# A minibinder against a Bacteroidaceae MBL fold metallo-hydrolase

The target is an MBL fold metallo-hydrolase from Bacteroidaceae, possibly one domain of the full protein, and the binder has 93 residues. All structures here are modeled, so every effect on binding is a prediction, not a measurement.

Target sequence: MKIKKFEFNMFPVNCYVLSDETKEAVIIDAGCFYEEEKQALKRYIDSNNLTVKHLLNTHLHLDHIFGNPFLLQEYGLKAEANQADEFWLEQAPAQSRMFGFQLPEAPVPLGKYICDGDIITF

Starting design: SREERLASPARRALRAAQRELGPRVSLRLRRERDPRTGRRRRVLEIRKGGRRARVVAPGDDDDDGFDFLVSFLSSKSPEALARFIRFLLRRPQ

Folding the sequences together gives this model.
């Protein structure tokens, strides 16, 4: 098991990429906001020939989801998260304006709900 | 008095962030009138010398924005919140 940690955005937030010898990977909390952050994540995935099986969010405050639209566009990944947090997605544009900036992209829907205690295998 | 108070966790987070930022940074939660709607709203004002930043949450009649601000402030470590406040202060006015 290899763990790559990124520190992303202005808040800031940790993003984790977990992978193993099979080259299958899981991304947790893709907070990439700036273009160079998005490209750094993409370069890591591509140059290591990773196949991302899951994109997970530990919670859905705006600072943890900035990169989800990018990963949907580049890899077709849809985030998986607890349904109880889903309401934050629709509030993210208003929250970014509260802090005086605009989201780089509009929030995208979750692909799957996960529950506390669920086991994610890859 | 009846002055505005953050929820206890958010107030603790702001005090801890104040320690990280030093005495020259001022953090104040204020109420003001929205000039477009006339409704009261809460504003976190951040000042350092001539620099100013504002985080505007909807007022008492729209608790969703203030609830988020409280949740956000209480979820951050003092170090992370201080880094974010410094980011806000560096932005153009």

The binder sits mainly on its second and third helices. In helix 2, F68 lies among target H61, L62, W88, Q95, M98 and F99, while F72 meets target F11 and F99. K76, in the following loop, rests against target F11 and forms a salt bridge with target D63.

In helix 3, R83 pairs with target E7 and touches target P12, F84 covers target M10, F11 and F99, and F87 leans on target M10. Binder V55, in strand 3, contacts target M98 and F99, and R91 hydrogen-bonds to the target backbone at F99 and G100.

Each mutant is built on and compared with the template, the best design so far. Residues belong to the binder unless labeled as the target's.

## Strand 3 and the two interface helices

R54M/R90N ranks better than the starting design and becomes the template. R54 only grazes target M98, and neither new side chain holds a contact, though L69 now reaches that methionine. Both substitutions remove positive charge, but the contacts do not establish why the pair helps.

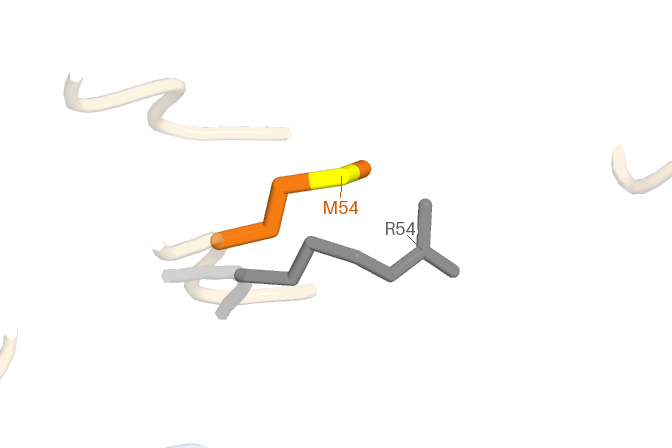
R54M, with no target residue near enough to draw; close-ups show old side chains in gray, new ones in orange and target residues in blue. In every panel, a dashed line is a polar contact in that particular model; the text follows the consensus of the predictions, so the two can differ.

V55L/F68I brings a large predicted loss and cannot be placed reliably on the target. Both positions stay hydrophobic, but a short, branched isoleucine probably cannot span the pocket between target H61, W88 and M98 as the phenyl ring does. The strand substitution may also contribute.

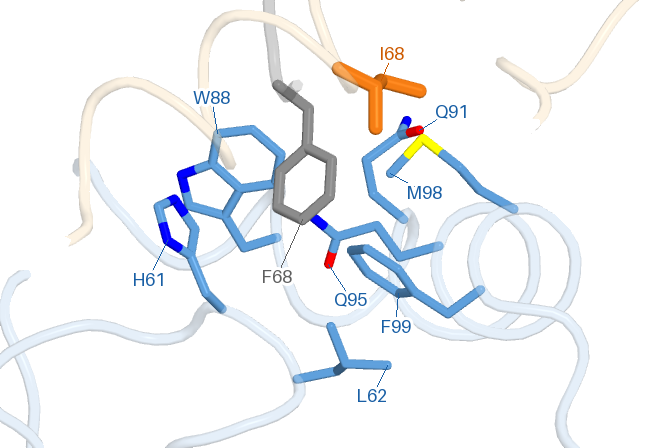
F68I with target H61, L62, W88, Q91, Q95, M98 and F99.

With S71Q/F72K/R83W/F84W, predicted binding is greatly reduced, and the binding mode is uncertain. The mutant replaces the serine that hydrogen-bonds to target H61, puts a charge where F72 meets target F11 and F99, removes the partner of target E7 and enlarges residue 84. Any of these could be costly.

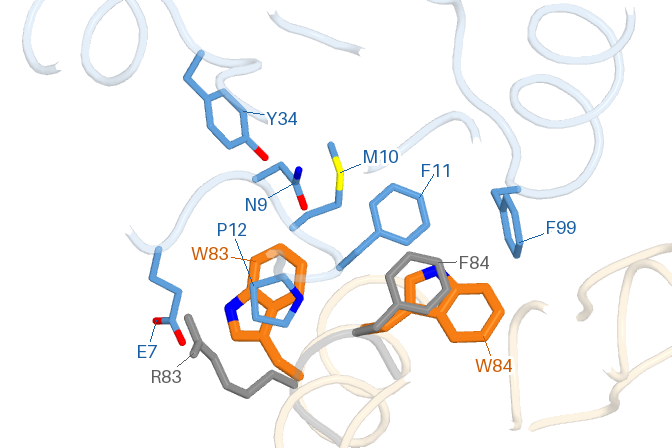
R83W/F84W laid onto the template's pose, near target E7, M10, F11, P12 and F99.

E3D/F84I gives a predicted gain and is carried forward. Residue 3 is off the interface, and I84 keeps target F11 while giving up target M10 and F99. V56 gains a backbone-to-backbone hydrogen bond with target M98, and D64 bonds to target Q91. The smaller side chain may let the binder settle differently, although it is not tested alone.

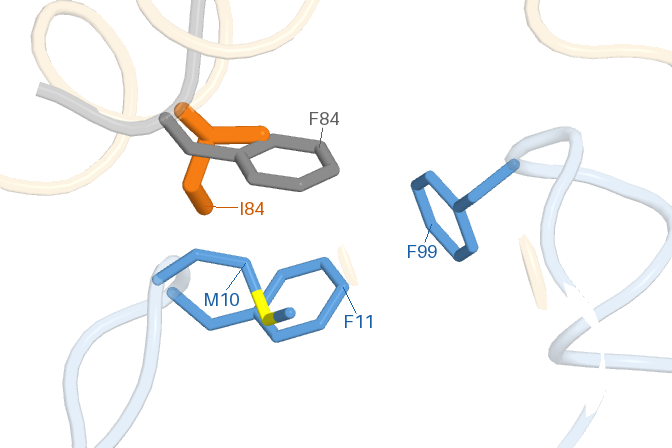
F84I beside target M10, F11 and F99.

## The ends of helix 2 and nearby loops

G59D/D64I/S75E improves predicted binding and becomes the template. I64 trades the hydrogen bond for packing against target W88 and Q91, plausibly a good match for the broad indole ring. E75 touches and hydrogen-bonds to target H59, where serine merely brushes target H61, and K76 gains a bond to the backbone of target P12. D59 has no lasting partner, and the credit cannot be divided.

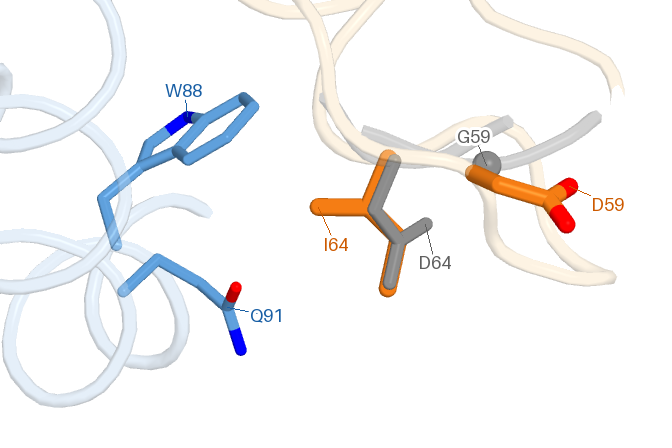
D64I and G59D, with target W88 and Q91.

R41V/D61E/D67N ranks far worse. None of these positions, in strand 2, a loop and helix 2, engages the target consistently before or after. The contacts leave this loss unexplained.

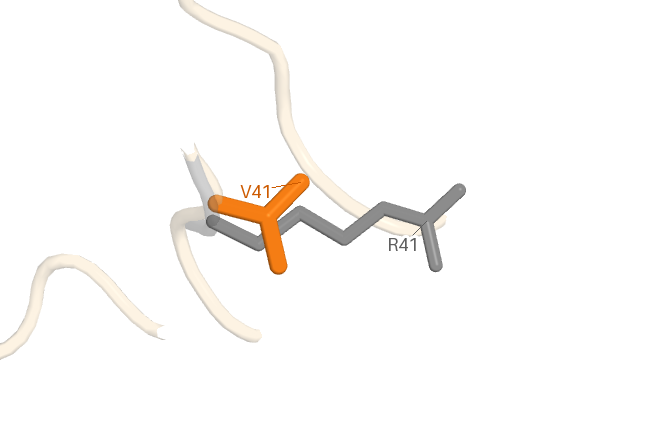
R41V, with no target residue close enough to appear.

P9V/R31P/D63G/E75N yields a predicted gain and is the next template. N75 gives up the contact with target H59, which is evidently dispensable here, and the other substitutions are off the interface. The packing shifts: L69 gains target F99, and F72 gains target L62 and D63, while V55 loses target M98, I64 loses target Q91 and F68 loses target F99. The benefit may come from this reseating of helix 2.

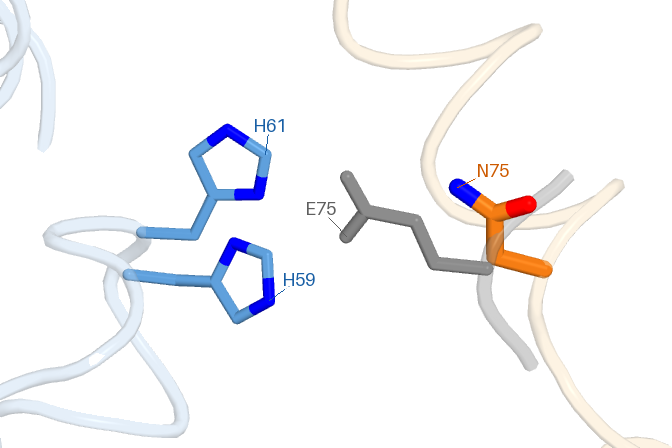
E75N near target H59 and H61.

## The hydrophobic face of the helices

For L69V/F72D/I84V/F87Y, the predicted loss is large, with no dependable placement. Aspartate at 72 is a likely cause, since it brings negative charge against target F11, L62 and F99, right beside the acidic target D63. The valines also trim side chains facing target M98, F99 and F11, and tyrosine adds a hydroxyl near target M10.

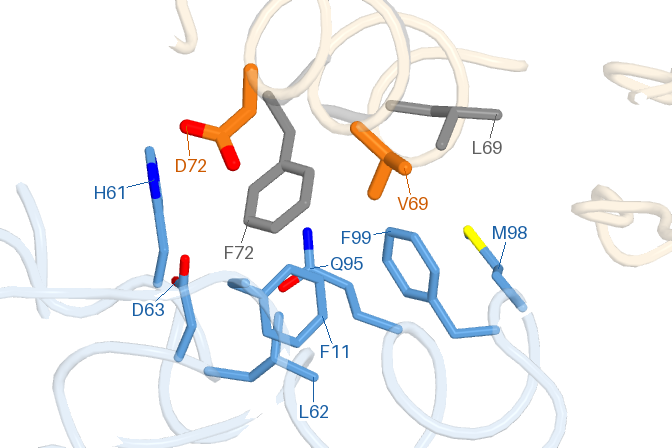
F72D and L69V among target F11, L62, D63, M98 and F99.

F68M/R83H/I84V sharply reduces predicted binding. M68 contacts target W88, Q91 and Q95, with a backbone hydrogen bond to the last, but leaves target H61, L62 and M98. H83 retains target P12 without the salt bridge to target E7, while V84 touches target F11 and F99. I64 also loses target W88, and K76 its bond to the target F11 backbone. Poorer pocket filling and lost charge pairing are both plausible causes.

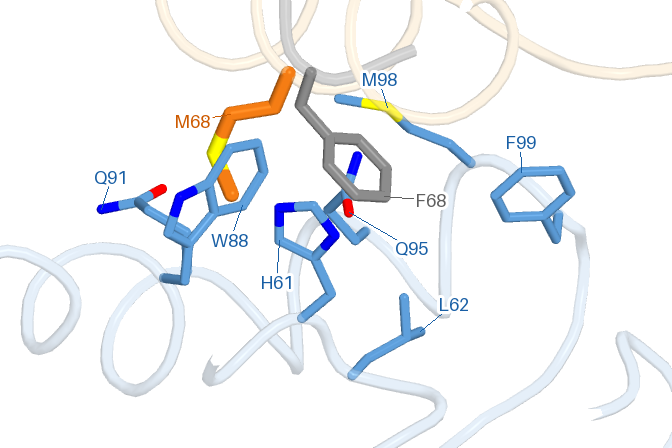
F68M with target H61, L62, W88, Q91, Q95 and M98.

I64S/F68Q/K76R also ranks far worse, and its position on the target is uncertain. Both hydrophobic partners of target W88 become polar, which probably leaves that ring poorly covered. Arginine preserves the charge at 76, but its effect cannot be separated.

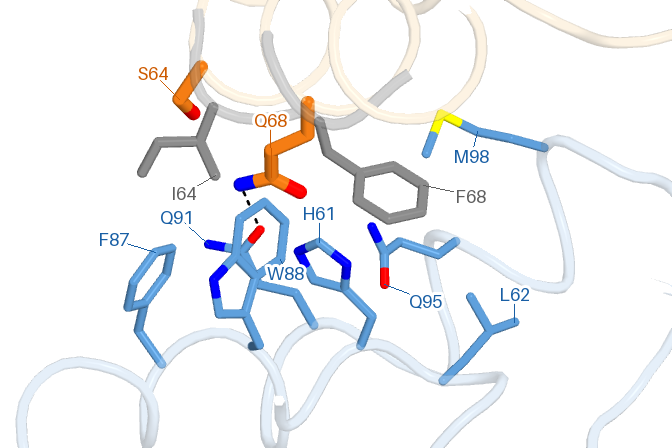
F68Q and I64S near target H61, L62, W88, Q95 and M98.

## Around target M10, F11 and F99

G65D/K76S/I84F produces a large predicted loss. D65 hydrogen-bonds to target Q95, where glycine only skims target M98. F84 regains target M10 and F99, adding a backbone bond to the former, and F87 reaches target F33 and F101. However, S76 loses the lysine's hold on target F11 and D63, and F68 exchanges target W88, Q95 and M98 for target F99. The new contacts apparently do not compensate.

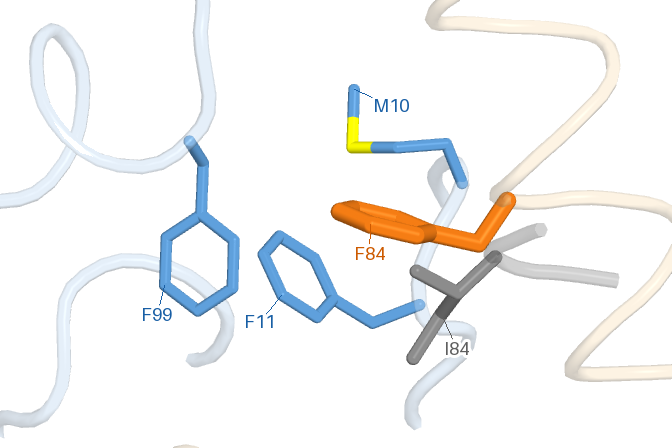
I84F against target M10, F11 and F99.

Predicted binding is much reduced for I64D/I84F/N90R, which restores three starting residues. D64 still touches target W88, R90 has no regular partner, and F84 again spans target M10, F11 and F99. K76 and R83 gain bonds to the backbones of target P12 and N9, respectively. Yet F68 again leaves target W88 and M98 for target F99, and F72 loses target L62, suggesting that bulk at 84 may shift helix 2.

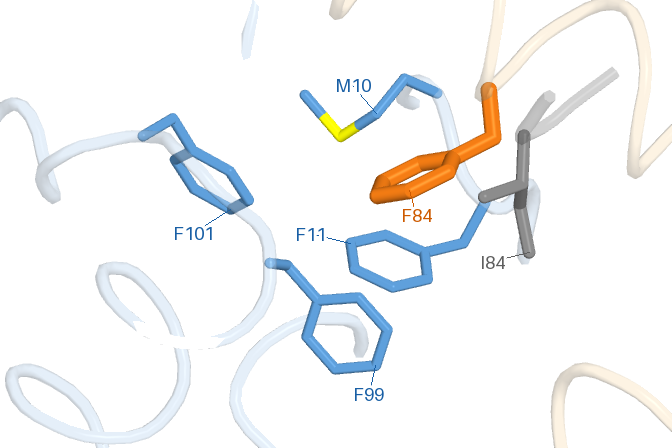
I84F with target M10, F11, F99 and F101.

V56R/R83K/F87L ranks far below the template. R56 loses the backbone bond to target M98, and L87 keeps target M10. K83 touches target P12 but forms no salt bridge with target E7, perhaps for lack of arginine's reach. V55 and L69 also lose target F99, and F72 loses target L62, though F68 picks up target F99 and I64 target Q91.

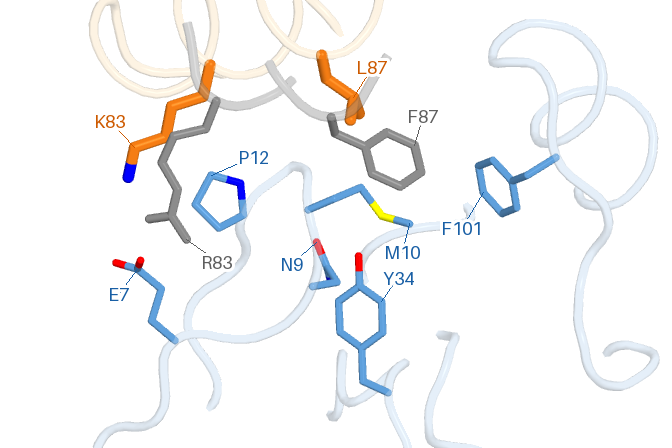
R83K and F87L near target E7, N9, M10, P12 and Y34.

K76D/I84T leads to a large predicted loss and no trustworthy model of the complex. An acid replaces the lysine paired with target D63, so repulsion is likely. Threonine also makes the contact with target F11 smaller and more polar.

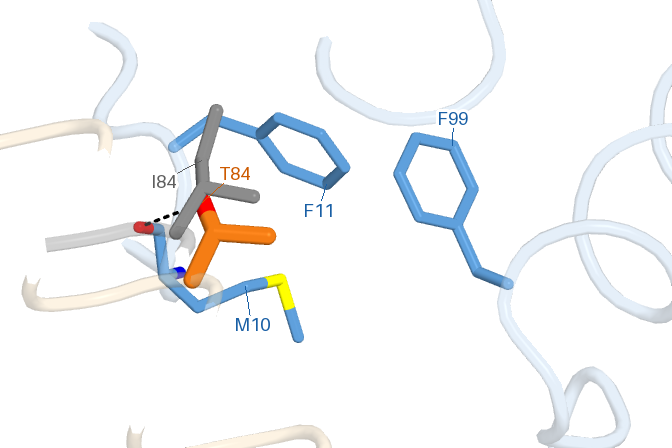
I84T beside target M10, F11 and F99.

With A80E/F87H/R91Y, predicted binding falls steeply. E80 contacts target P12 more firmly than alanine does, H87 keeps target M10 and hydrogen-bonds to target Y34, and Q93 reaches target G100. But Y91 loses the arginine's bond to the target G100 backbone and its contact with target F101. F72 also parts from target L62, and K76 stops resting against target F11. These losses may outweigh the additions.

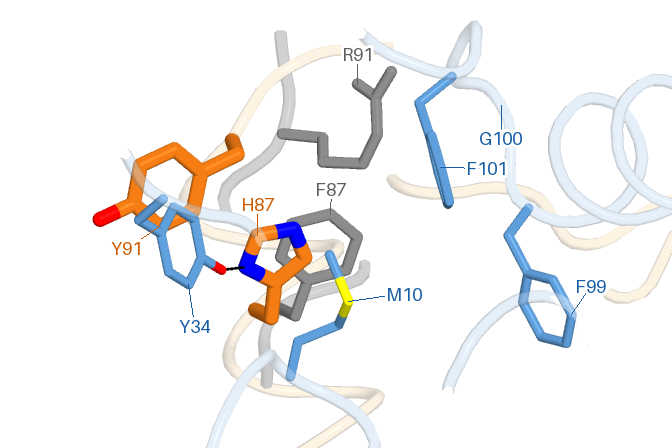
F87H and R91Y with target M10, Y34, F99, G100 and F101.

L29V/L69V/F72L/I84F ranks far worse. V29 is off the interface, and V69 retains target M98 and F99. L72 keeps target F11 and F99 but misses target L62 and D63, so hydrophobicity alone may not suffice there. F84 again covers target M10, F11 and F99, and L88 loses the last of these. New contacts from V56, F68 and F87 to target M98, F99 and F101, respectively, do not rescue it.

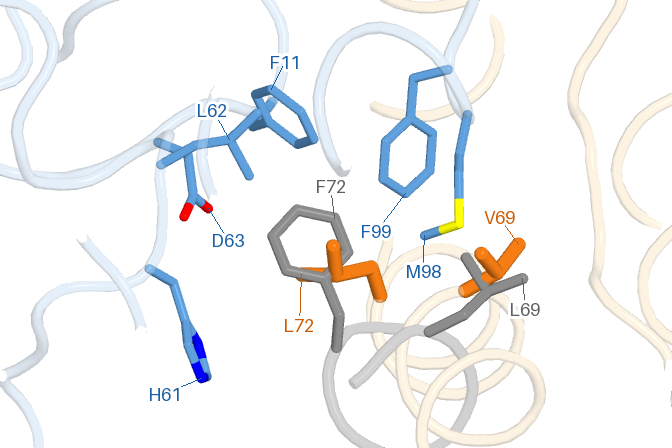
F72L and L69V with target F11, L62, D63, M98 and F99.

## What the target wants

The best design is the template reached with P9V/R31P/D63G/E75N, which also carries E3D, R54M, G59D, D64I, F84I and R90N. It ranks far better than the start, and its interface is predicted with confidence.

Final design: SRDERLASVARRALRAAQRELGPRVSLRLRPERDPRTGRRRRVLEIRKGGRRAMVVAPDDDDGIGFDFLVSFLSNKSPEALARIIRFLLNRPQ

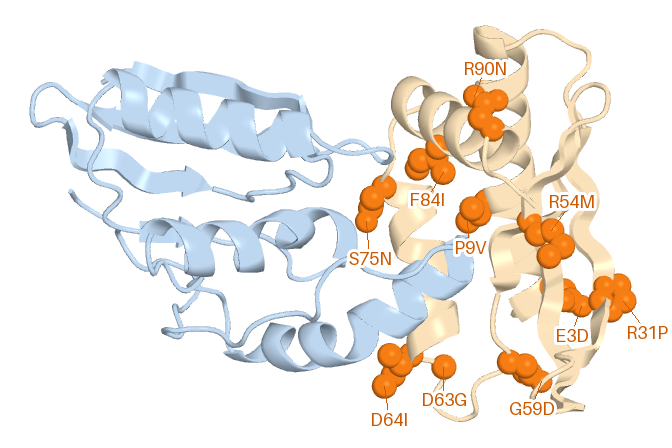
The final complex, with the target pale blue, the binder pale orange and side chains that differ from the start as orange spheres.

The predictions favor a hydrophobic center, though every mutant combines substitutions and single-position preferences remain inferences. Phenylalanine suits position 68, among target H61, L62, W88 and M98, and position 72, between target F11, L62 and F99. V55, P58, L69, L73 and L88 surround target M98 and F99, and F87 covers target M10. Isoleucine is favored at 64, against target W88, and at 84, against target F11.

Around this center, the models favor K76 for target D63 and the F11 backbone, R83 for target E7, R91 for the target G100 backbone, and the backbone bond from V56 to target M98. They argue against smaller or polar residues at 68 and 72, renewed bulk at 84, an acid at 76, and extra peripheral contacts gained at the expense of helix 2's fit.